Side-chain swaps in a minibinder against a Lactobacillaceae redox protein

The target is a Lactobacillaceae redox protein, a regulator of disulfide bond formation, or possibly one domain of it.

Target sequence: MEELRLSDFPILYTTQAVNEDGIEGHAYIPNGLEVAVSSPLKAVPGSNPEQLIGLALSTCLNATLEAIEKEHGQTHQSKVVTTVKMSRDRFGYQFFLDARVTIPEVDAETAARWLAIAETRCPVAKLVGPSANVTIQLA

Starting minibinder sequence: QPKTPAEIEFEDASNLKIHAMRKRLKAARIEARRSGSGEAIEAARELERVVARGIERIEREYERFLESQ

Structure prediction before any mutation:
Amino acid sequence: MEELRLSDFPILYTTQAVNEDGIEGHAYIPNGLEVAVSSPLKAVPGSNPEQLIGLALSTCLNATLEAIEKEHGQTHQSKVVTTVKMSRDRFGYQFFLDARVTIPEVDAETAARWLAIAETRCPVAKLVGPSANVTIQLA
Amino acid sequence: QPKTPAEIEFEDASNLKIHAMRKRLKAARIEARRSGSGEAIEAARELERVVARGIERIEREYERFLESQ
Repeated sequence: MEELRLSDFPILYTTQAVNEDGIEGHAYIPNGLEVAVSSPLKAVPGSNPEQLIGLALSTCLNATLEAIEKEHGQTHQSKVVTTVKMSRDRFGYQFFLDARVTIPEVDAETAARWLAIAETRCPVAKLVGPSANVTIQLA
Repeated sequence: QPKTPAEIEFEDASNLKIHAMRKRLKAARIEARRSGSGEAIEAARELERVVARGIERIEREYERFLESQ
């Protein structure tokens, strides 16, 4: 029997993300963030899985770059812009994520190295990066 | 405790090696899905095993480096 194996490292943080309403209503963290959600295909206010996963990748990757910048004596100046697209596929829908990264104040070779390092360290990039639908590169 | 410059350099080199291996594995998996051929599928599975062993070796080398500090 194959089971999901937990890491040899201790768990540092646990949370729960809840949706009881589906595509129209709210999603939330107990005692924390609450987000109004709506279909991206309707002209109504609200977030959606596209925006949430885009923010997750942009935030996590940029935080990883911030740590790398600090390790190399730089102030945090990097920026990550993730474009998320949704289309149909044979049995439903699919997402495409295209993250474009700016690392100013270093040359192009250094920026490429730091991005490659960030991709190896960033937990969101590790979760989604194996997908053919995900691209991460310098802007 | 802040990392020393030597620790940063060693870790950076290790991460770059891991990234290159993961990038090659991703390309092989895409090719296997695209072609559907048994040869491409087996090549991707073999590369997965090679990459897993390579990452483990890199992790052990880093641990030994830290112990030597």

All structures and binding effects described here are computed rather than measured.

1. The Lys3Ser variant is predicted to bind far less tightly than the parent, meaning the best design so far, here the starting sequence. Lys3 lies in a binder loop, rests against target Glu71 and forms a salt bridge with it, despite the nearby positive charge of target Arg121. With serine, the binder has no reliable placement on the target. A short, neutral side chain probably lacks both the reach and the charge to hold Glu71.

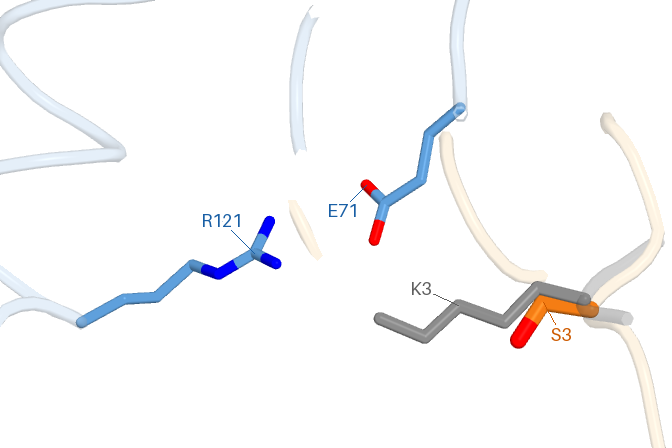
Lys3Ser is overlaid on the parent's pose, with the old side chain in gray, the new one in orange, and target Glu71 and Arg121 in blue. The close-ups each come from a single predicted structure, whose polar contacts are dashed; only those that persist from model to model count as bonds in the text.

2. After Lys3His, the predicted affinity is far lower, and the bound arrangement is uncertain. Histidine is larger than serine but mostly uncharged at neutral pH, so bulk alone seems unable to replace the lysine's salt bridge to target Glu71.

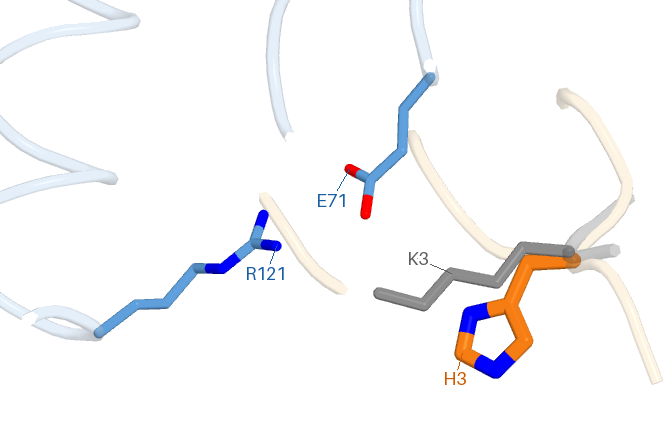
Lys3His is overlaid on the parent's pose beside target Glu71 and Arg121.

3. With Leu16Lys, the design is expected to bind much worse. Leu16, on the binder's first helix, lies against target Arg113 and Ile117, whereas the lysine variant yields no dependable complex. The likely cost is twofold: Ile117 loses a hydrophobic partner, and a positive charge arrives next to Arg113.

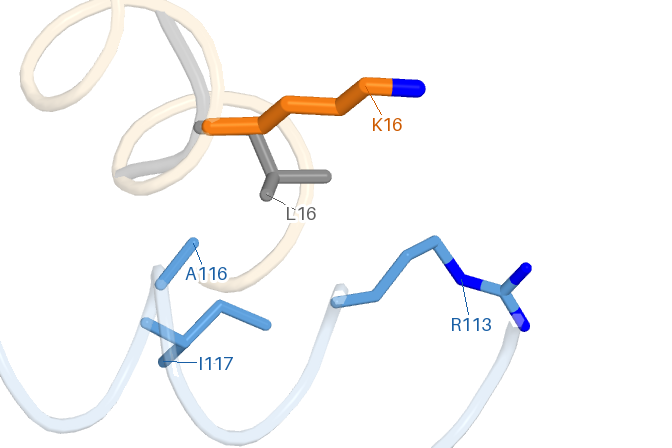
Leu16Lys is superimposed on the parent's pose with target Arg113, Ala116 and Ile117.

4. Introduced into the first helix, Ile8Glu is a large predicted setback for binding. The parent's isoleucine sits against target Glu71, but the variant cannot be positioned with confidence. Isoleucine can cover the nonpolar stem of a glutamate, while a second carboxylate would presumably repel it.

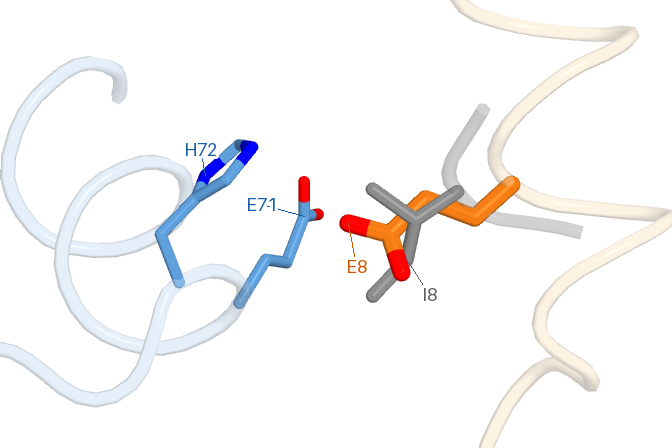
Ile8Glu is shown with target Glu71 and His72.

5. The His19Leu variant is predicted to bind less tightly than the parent. His19, on the binder's first helix, contacts target Ala116 and Glu119 and hydrogen bonds to the latter. The variant's complex is too uncertain to assign contacts, but a leucine side chain cannot make that bond, which may account for the loss.

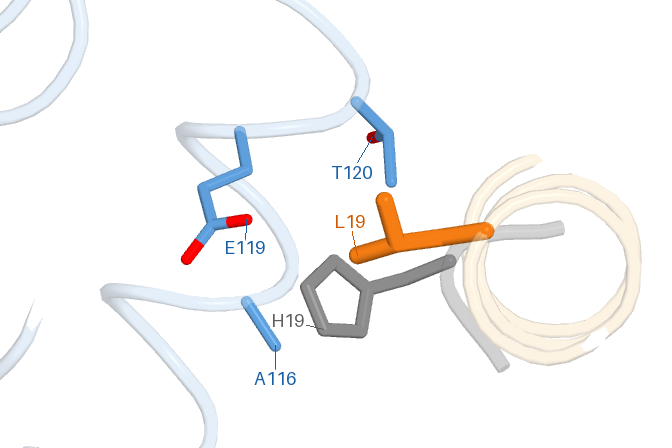
His19Leu is shown with target Ala116, Glu119 and Thr120.

6. After Lys26Thr, the computed affinity is far lower. From the first helix, Lys26 lies along target Pro130 and hydrogen bonds to the target backbone at Gly129, Ser131 and Val134. An amino group on a long, flexible chain is well suited to reaching several backbone carbonyls at once. Threonine is probably too short to do so, and no convincing binding geometry emerges.

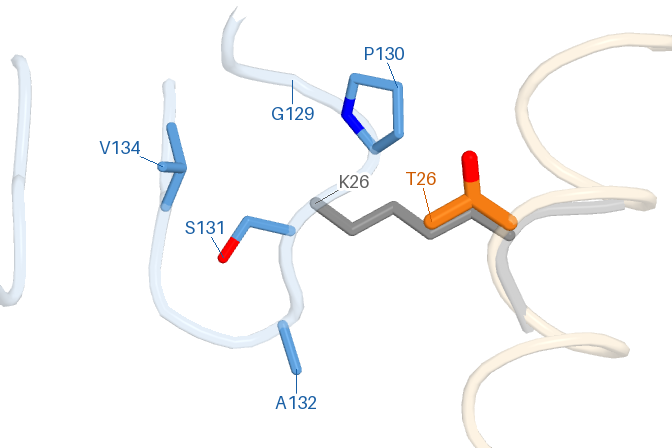
Lys26Thr appears beside target Gly129, Pro130, Ser131, Ala132 and Val134.

7. With Lys3Asp, modelled binding is much worse, and the binder's placement is unresolved. The swap puts a negative charge where the loop formed its salt bridge with target Glu71. Although aspartate might in principle suit target Arg121, the serine, histidine and aspartate results together suggest that pairing with Glu71 matters more than relieving repulsion from Arg121.

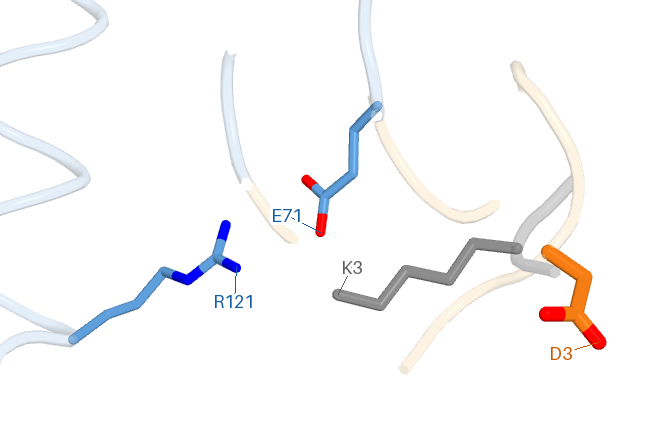
Lys3Asp is laid onto the parent's pose near target Glu71 and Arg121.

8. Introduced into this binder, Lys26Met is a large setback for predicted binding and leaves no trustworthy pose. Methionine approaches lysine in length and could plausibly still lie against target Pro130, but its side chain donates no hydrogen bonds. Taken with the threonine result, this points to the amino group and its bonds to the target backbone as the important feature.

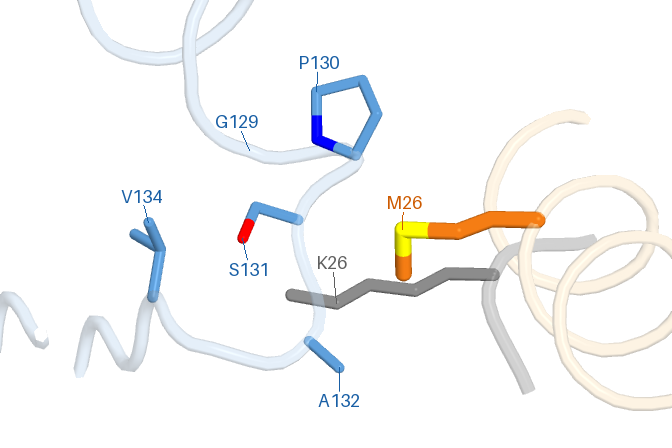
Lys26Met appears beside target Gly129, Pro130, Ser131, Ala132 and Val134.

9. The Ile8His variant is expected to bind less tightly than the parent. Whether histidine keeps the isoleucine's contact with target Glu71 is unknown, because the complex is poorly defined. The penalty is milder than for glutamate, consistent with a residue that retains bulk and avoids charge repulsion but offers a poorer nonpolar surface than isoleucine.

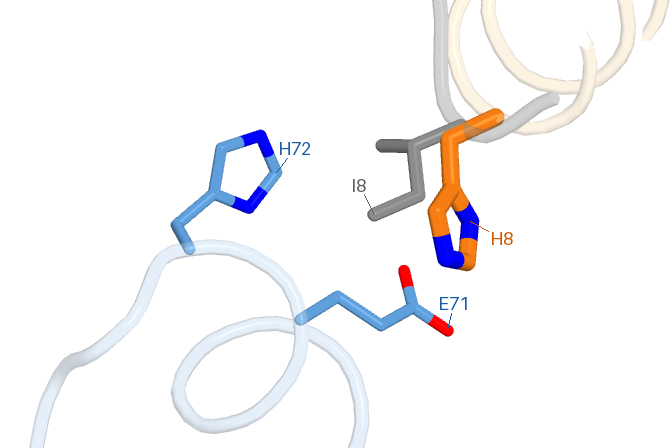
Ile8His is drawn with target Glu71 and His72.

10. After Arg33Glu, the predicted affinity is higher, and this variant becomes the parent. Neither residue at this first-helix position touches the target consistently, so the contacts do not explain the gain. An indirect effect on the binder's overall charge or helix stability is possible.

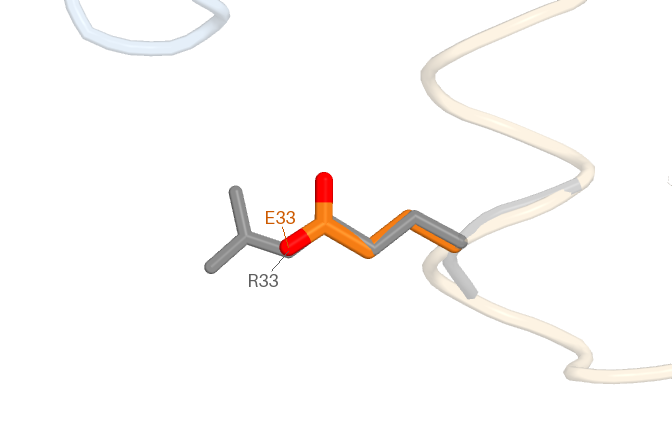
Arg33Glu is shown with no target residue close enough to draw.

11. With Ile58Thr, the design is predicted to bind much worse than its new parent. Ile58 belongs to the binder's second helix and has no persistent contact with the target, yet the threonine variant cannot be reliably placed. Interface contacts offer no explanation, although a smaller, more polar residue might loosen the packing between the binder's helices.

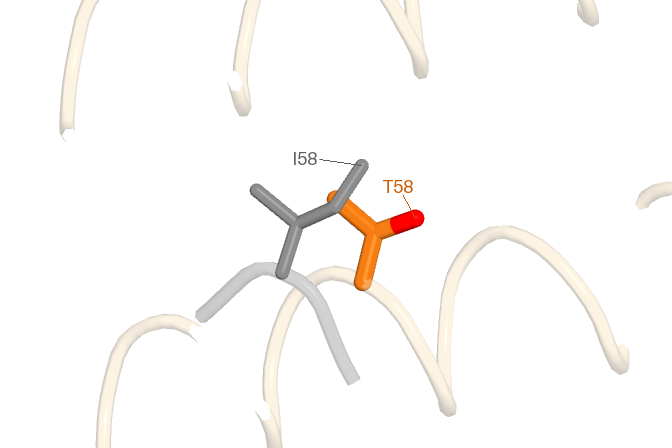
Ile58Thr is shown with no target residue within drawing range.

12. Introduced into the first helix, Asn15Ser is a predicted improvement for binding and is carried forward, making the parent Arg33Glu+Asn15Ser. Asn15 contacts target Ile117 and Thr120, with a backbone hydrogen bond to Thr120. Serine still touches both but hydrogen bonds to target Arg121 instead. Nearby, binder Glu11 exchanges its salt bridge with Arg121 for a backbone hydrogen bond to the same residue. The smaller side chain may let Arg121 settle more favorably against the helix.

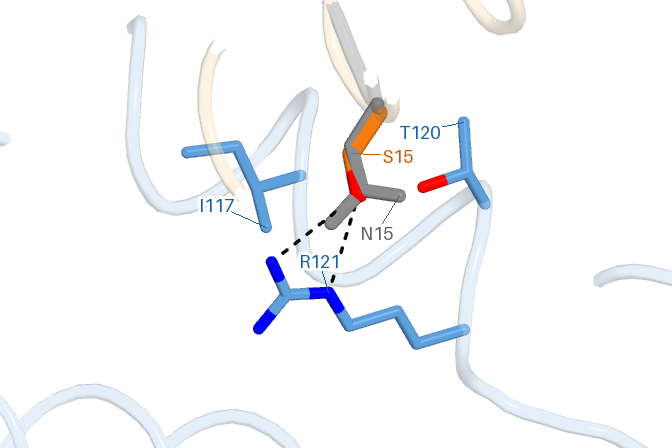
Asn15Ser is drawn with target Ile117, Thr120 and Arg121.

13. The Glu11Gln variant is computed to bind about as tightly as the parent and is not retained. Glutamine preserves this first-helix position's backbone hydrogen bond to target Arg121 and removes a negative charge close to target Glu71. The charge thus appears to matter little on balance, perhaps because attraction to Arg121 offsets repulsion from Glu71.

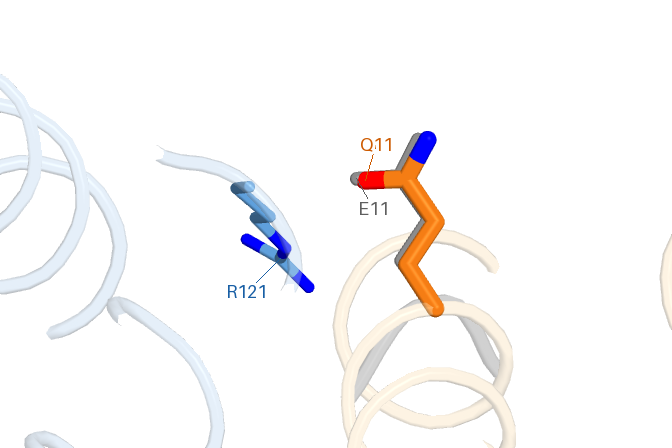
Glu11Gln is shown beside target Arg121.

14. After Ile8Ser, the modelled affinity is far lower. Serine only grazes target Glu71, where isoleucine sat firmly, and binder Lys3 also loses its packing against that glutamate. Ile8 may therefore both supply a nonpolar contact and help seat Lys3, which would fit the poorer predictions for glutamate and histidine as well.

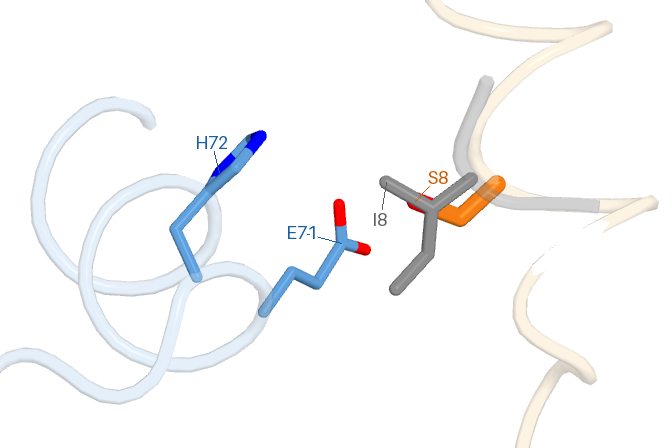
Ile8Ser appears with target Glu71 and His72.

15. With His19Ile, predicted binding is much worse. Isoleucine still lies against target Ala116 and Glu119, but the hydrogen bond to Glu119 is gone, and a new salt bridge from binder Lys23 to that residue does not make up the difference. As with leucine, nonpolar bulk seems a poor substitute beside a carboxylate. Isoleucine's branching near the backbone might add to the cost.

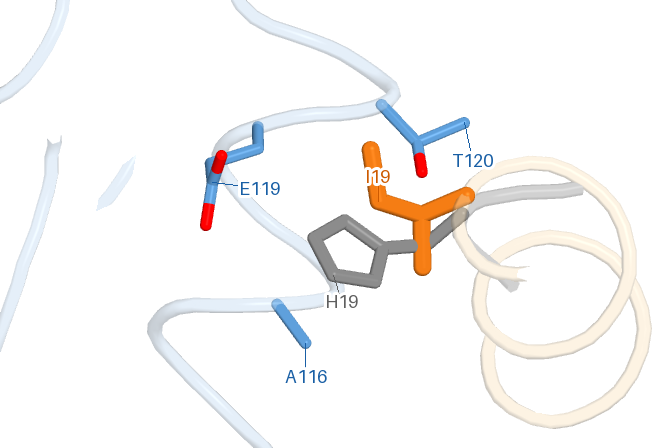
His19Ile is drawn with target Ala116, Glu119 and Thr120.

16. Introduced into the parent, Leu16Ala is a large predicted setback for binding. Alanine scarcely reaches target Arg113 and Ile117, both of which leucine contacts. Since alanine favors helices and adds no charge, lost hydrophobic packing is the likeliest cause, and it probably contributes to the lysine result too.

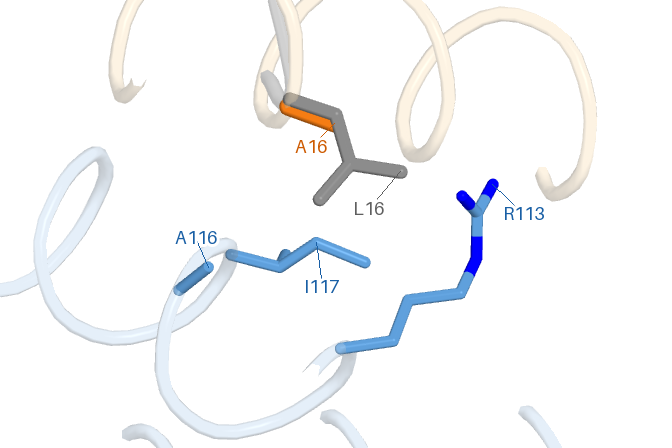
Leu16Ala is shown with target Arg113, Ala116 and Ile117.

17. The His19Lys variant is expected to bind far less tightly than the parent. Lysine keeps the contacts with target Ala116 and Glu119 and replaces the hydrogen bond to Glu119 with a salt bridge. These contacts look favorable and do not explain the drop. Possibly the site suits a compact, rigid ring better than a flexible chain whose charge is costly to withdraw from water.

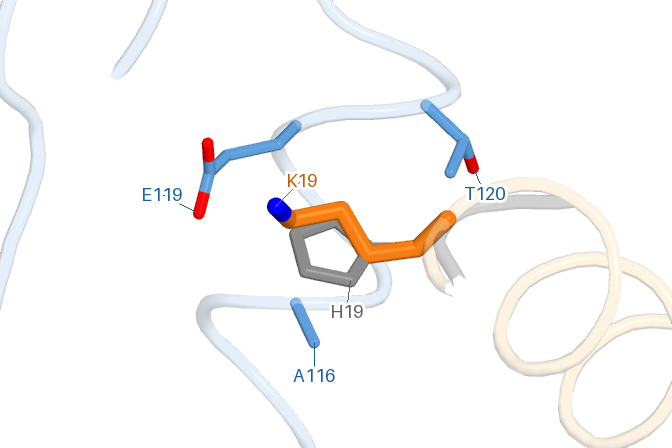
His19Lys appears beside target Ala116, Glu119 and Thr120.

18. After His19Ser, the predicted affinity is lower. Serine still touches target Ala116 but loses both the packing and the hydrogen bond with target Glu119. It nevertheless costs less than isoleucine or lysine, suggesting that a small residue can be less disruptive than some ill-fitting larger ones. Of the residues tried, only histidine offers a flat ring together with a hydrogen-bonding group.

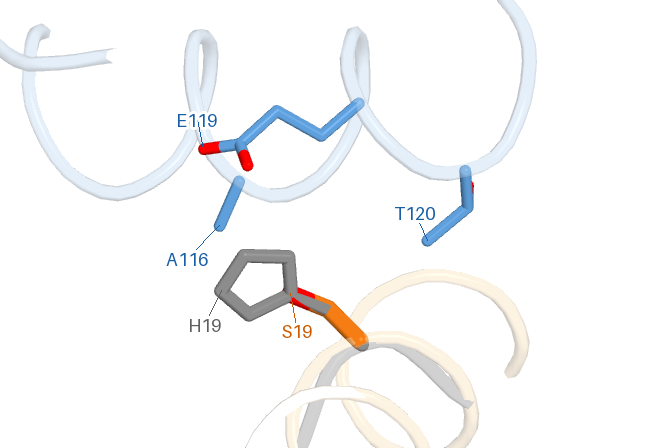
His19Ser is shown with target Ala116, Glu119 and Thr120.

19. With Asp12Gln, the design is predicted to bind much worse. In the parent's first helix, Asp12 hydrogen bonds to target His72, touches target Ile117 and forms a salt bridge with target Arg121, while lying near the like charge of target Glu71. Glutamine keeps the His72 and Ile117 contacts and adds a hydrogen bond to Glu71, but gives up the salt bridge. Elsewhere on the binder, Ser15 loses its hydrogen bond to Arg121, Glu11 reverts from a backbone hydrogen bond to a salt bridge with Arg121, and Lys3 no longer packs against Glu71. The aspartate thus appears to organize a polar network worth more than the added bond.

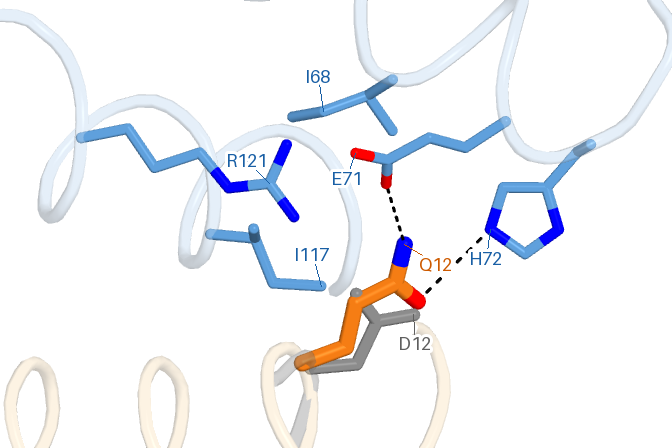
Asp12Gln is drawn with target Ile68, Glu71, His72, Ile117 and Arg121.

The best design in the series is Arg33Glu+Asn15Ser, which has a confidently modelled interface and is predicted to bind far better than the starting design.

Final sequence: QPKTPAEIEFEDASSLKIHAMRKRLKAARIEAERSGSGEAIEAARELERVVARGIERIEREYERFLESQ

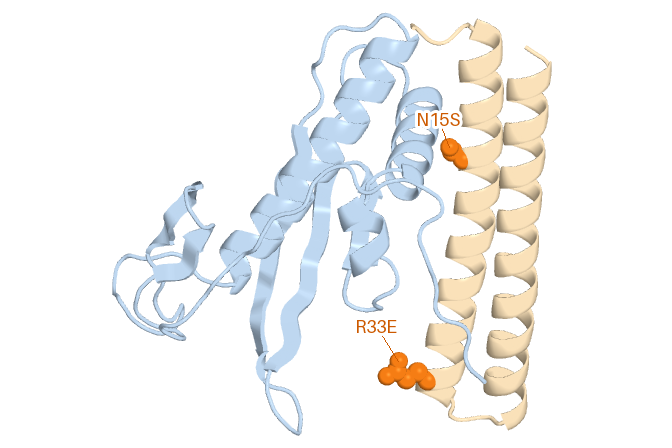
The whole final complex shows the target in pale blue and the binder in pale orange, with the Arg33Glu+Asn15Ser side chains as orange spheres.

Against this target, the predictions favor an interface carried by the binder's first helix and the preceding loop. They favor lysine at binder position 3 to pair with target Glu71, and lysine at 26 to bond to the target backbone at Gly129, Ser131 and Val134. Large aliphatic side chains are preferred at binder positions 8 and 16, with isoleucine against target Glu71 and leucine against target Arg113 and Ile117. Binder position 19 does best with histidine, which both packs against and hydrogen bonds to target Glu119. Around target Arg121, the preferred binder residues are aspartate at 12 and serine at 15, with either glutamate or glutamine at 11. Binder Ile18 and Ile30 contact target Thr120 and Ala132, respectively, but their importance is untested.

Away from the interface, the predictions favor glutamate at binder position 33 and keeping isoleucine at 58. They disfavor removing the charges at 3, 12 and 26, making 8 or 16 small or polar, and replacing His19, even when the replacement brings a new salt bridge.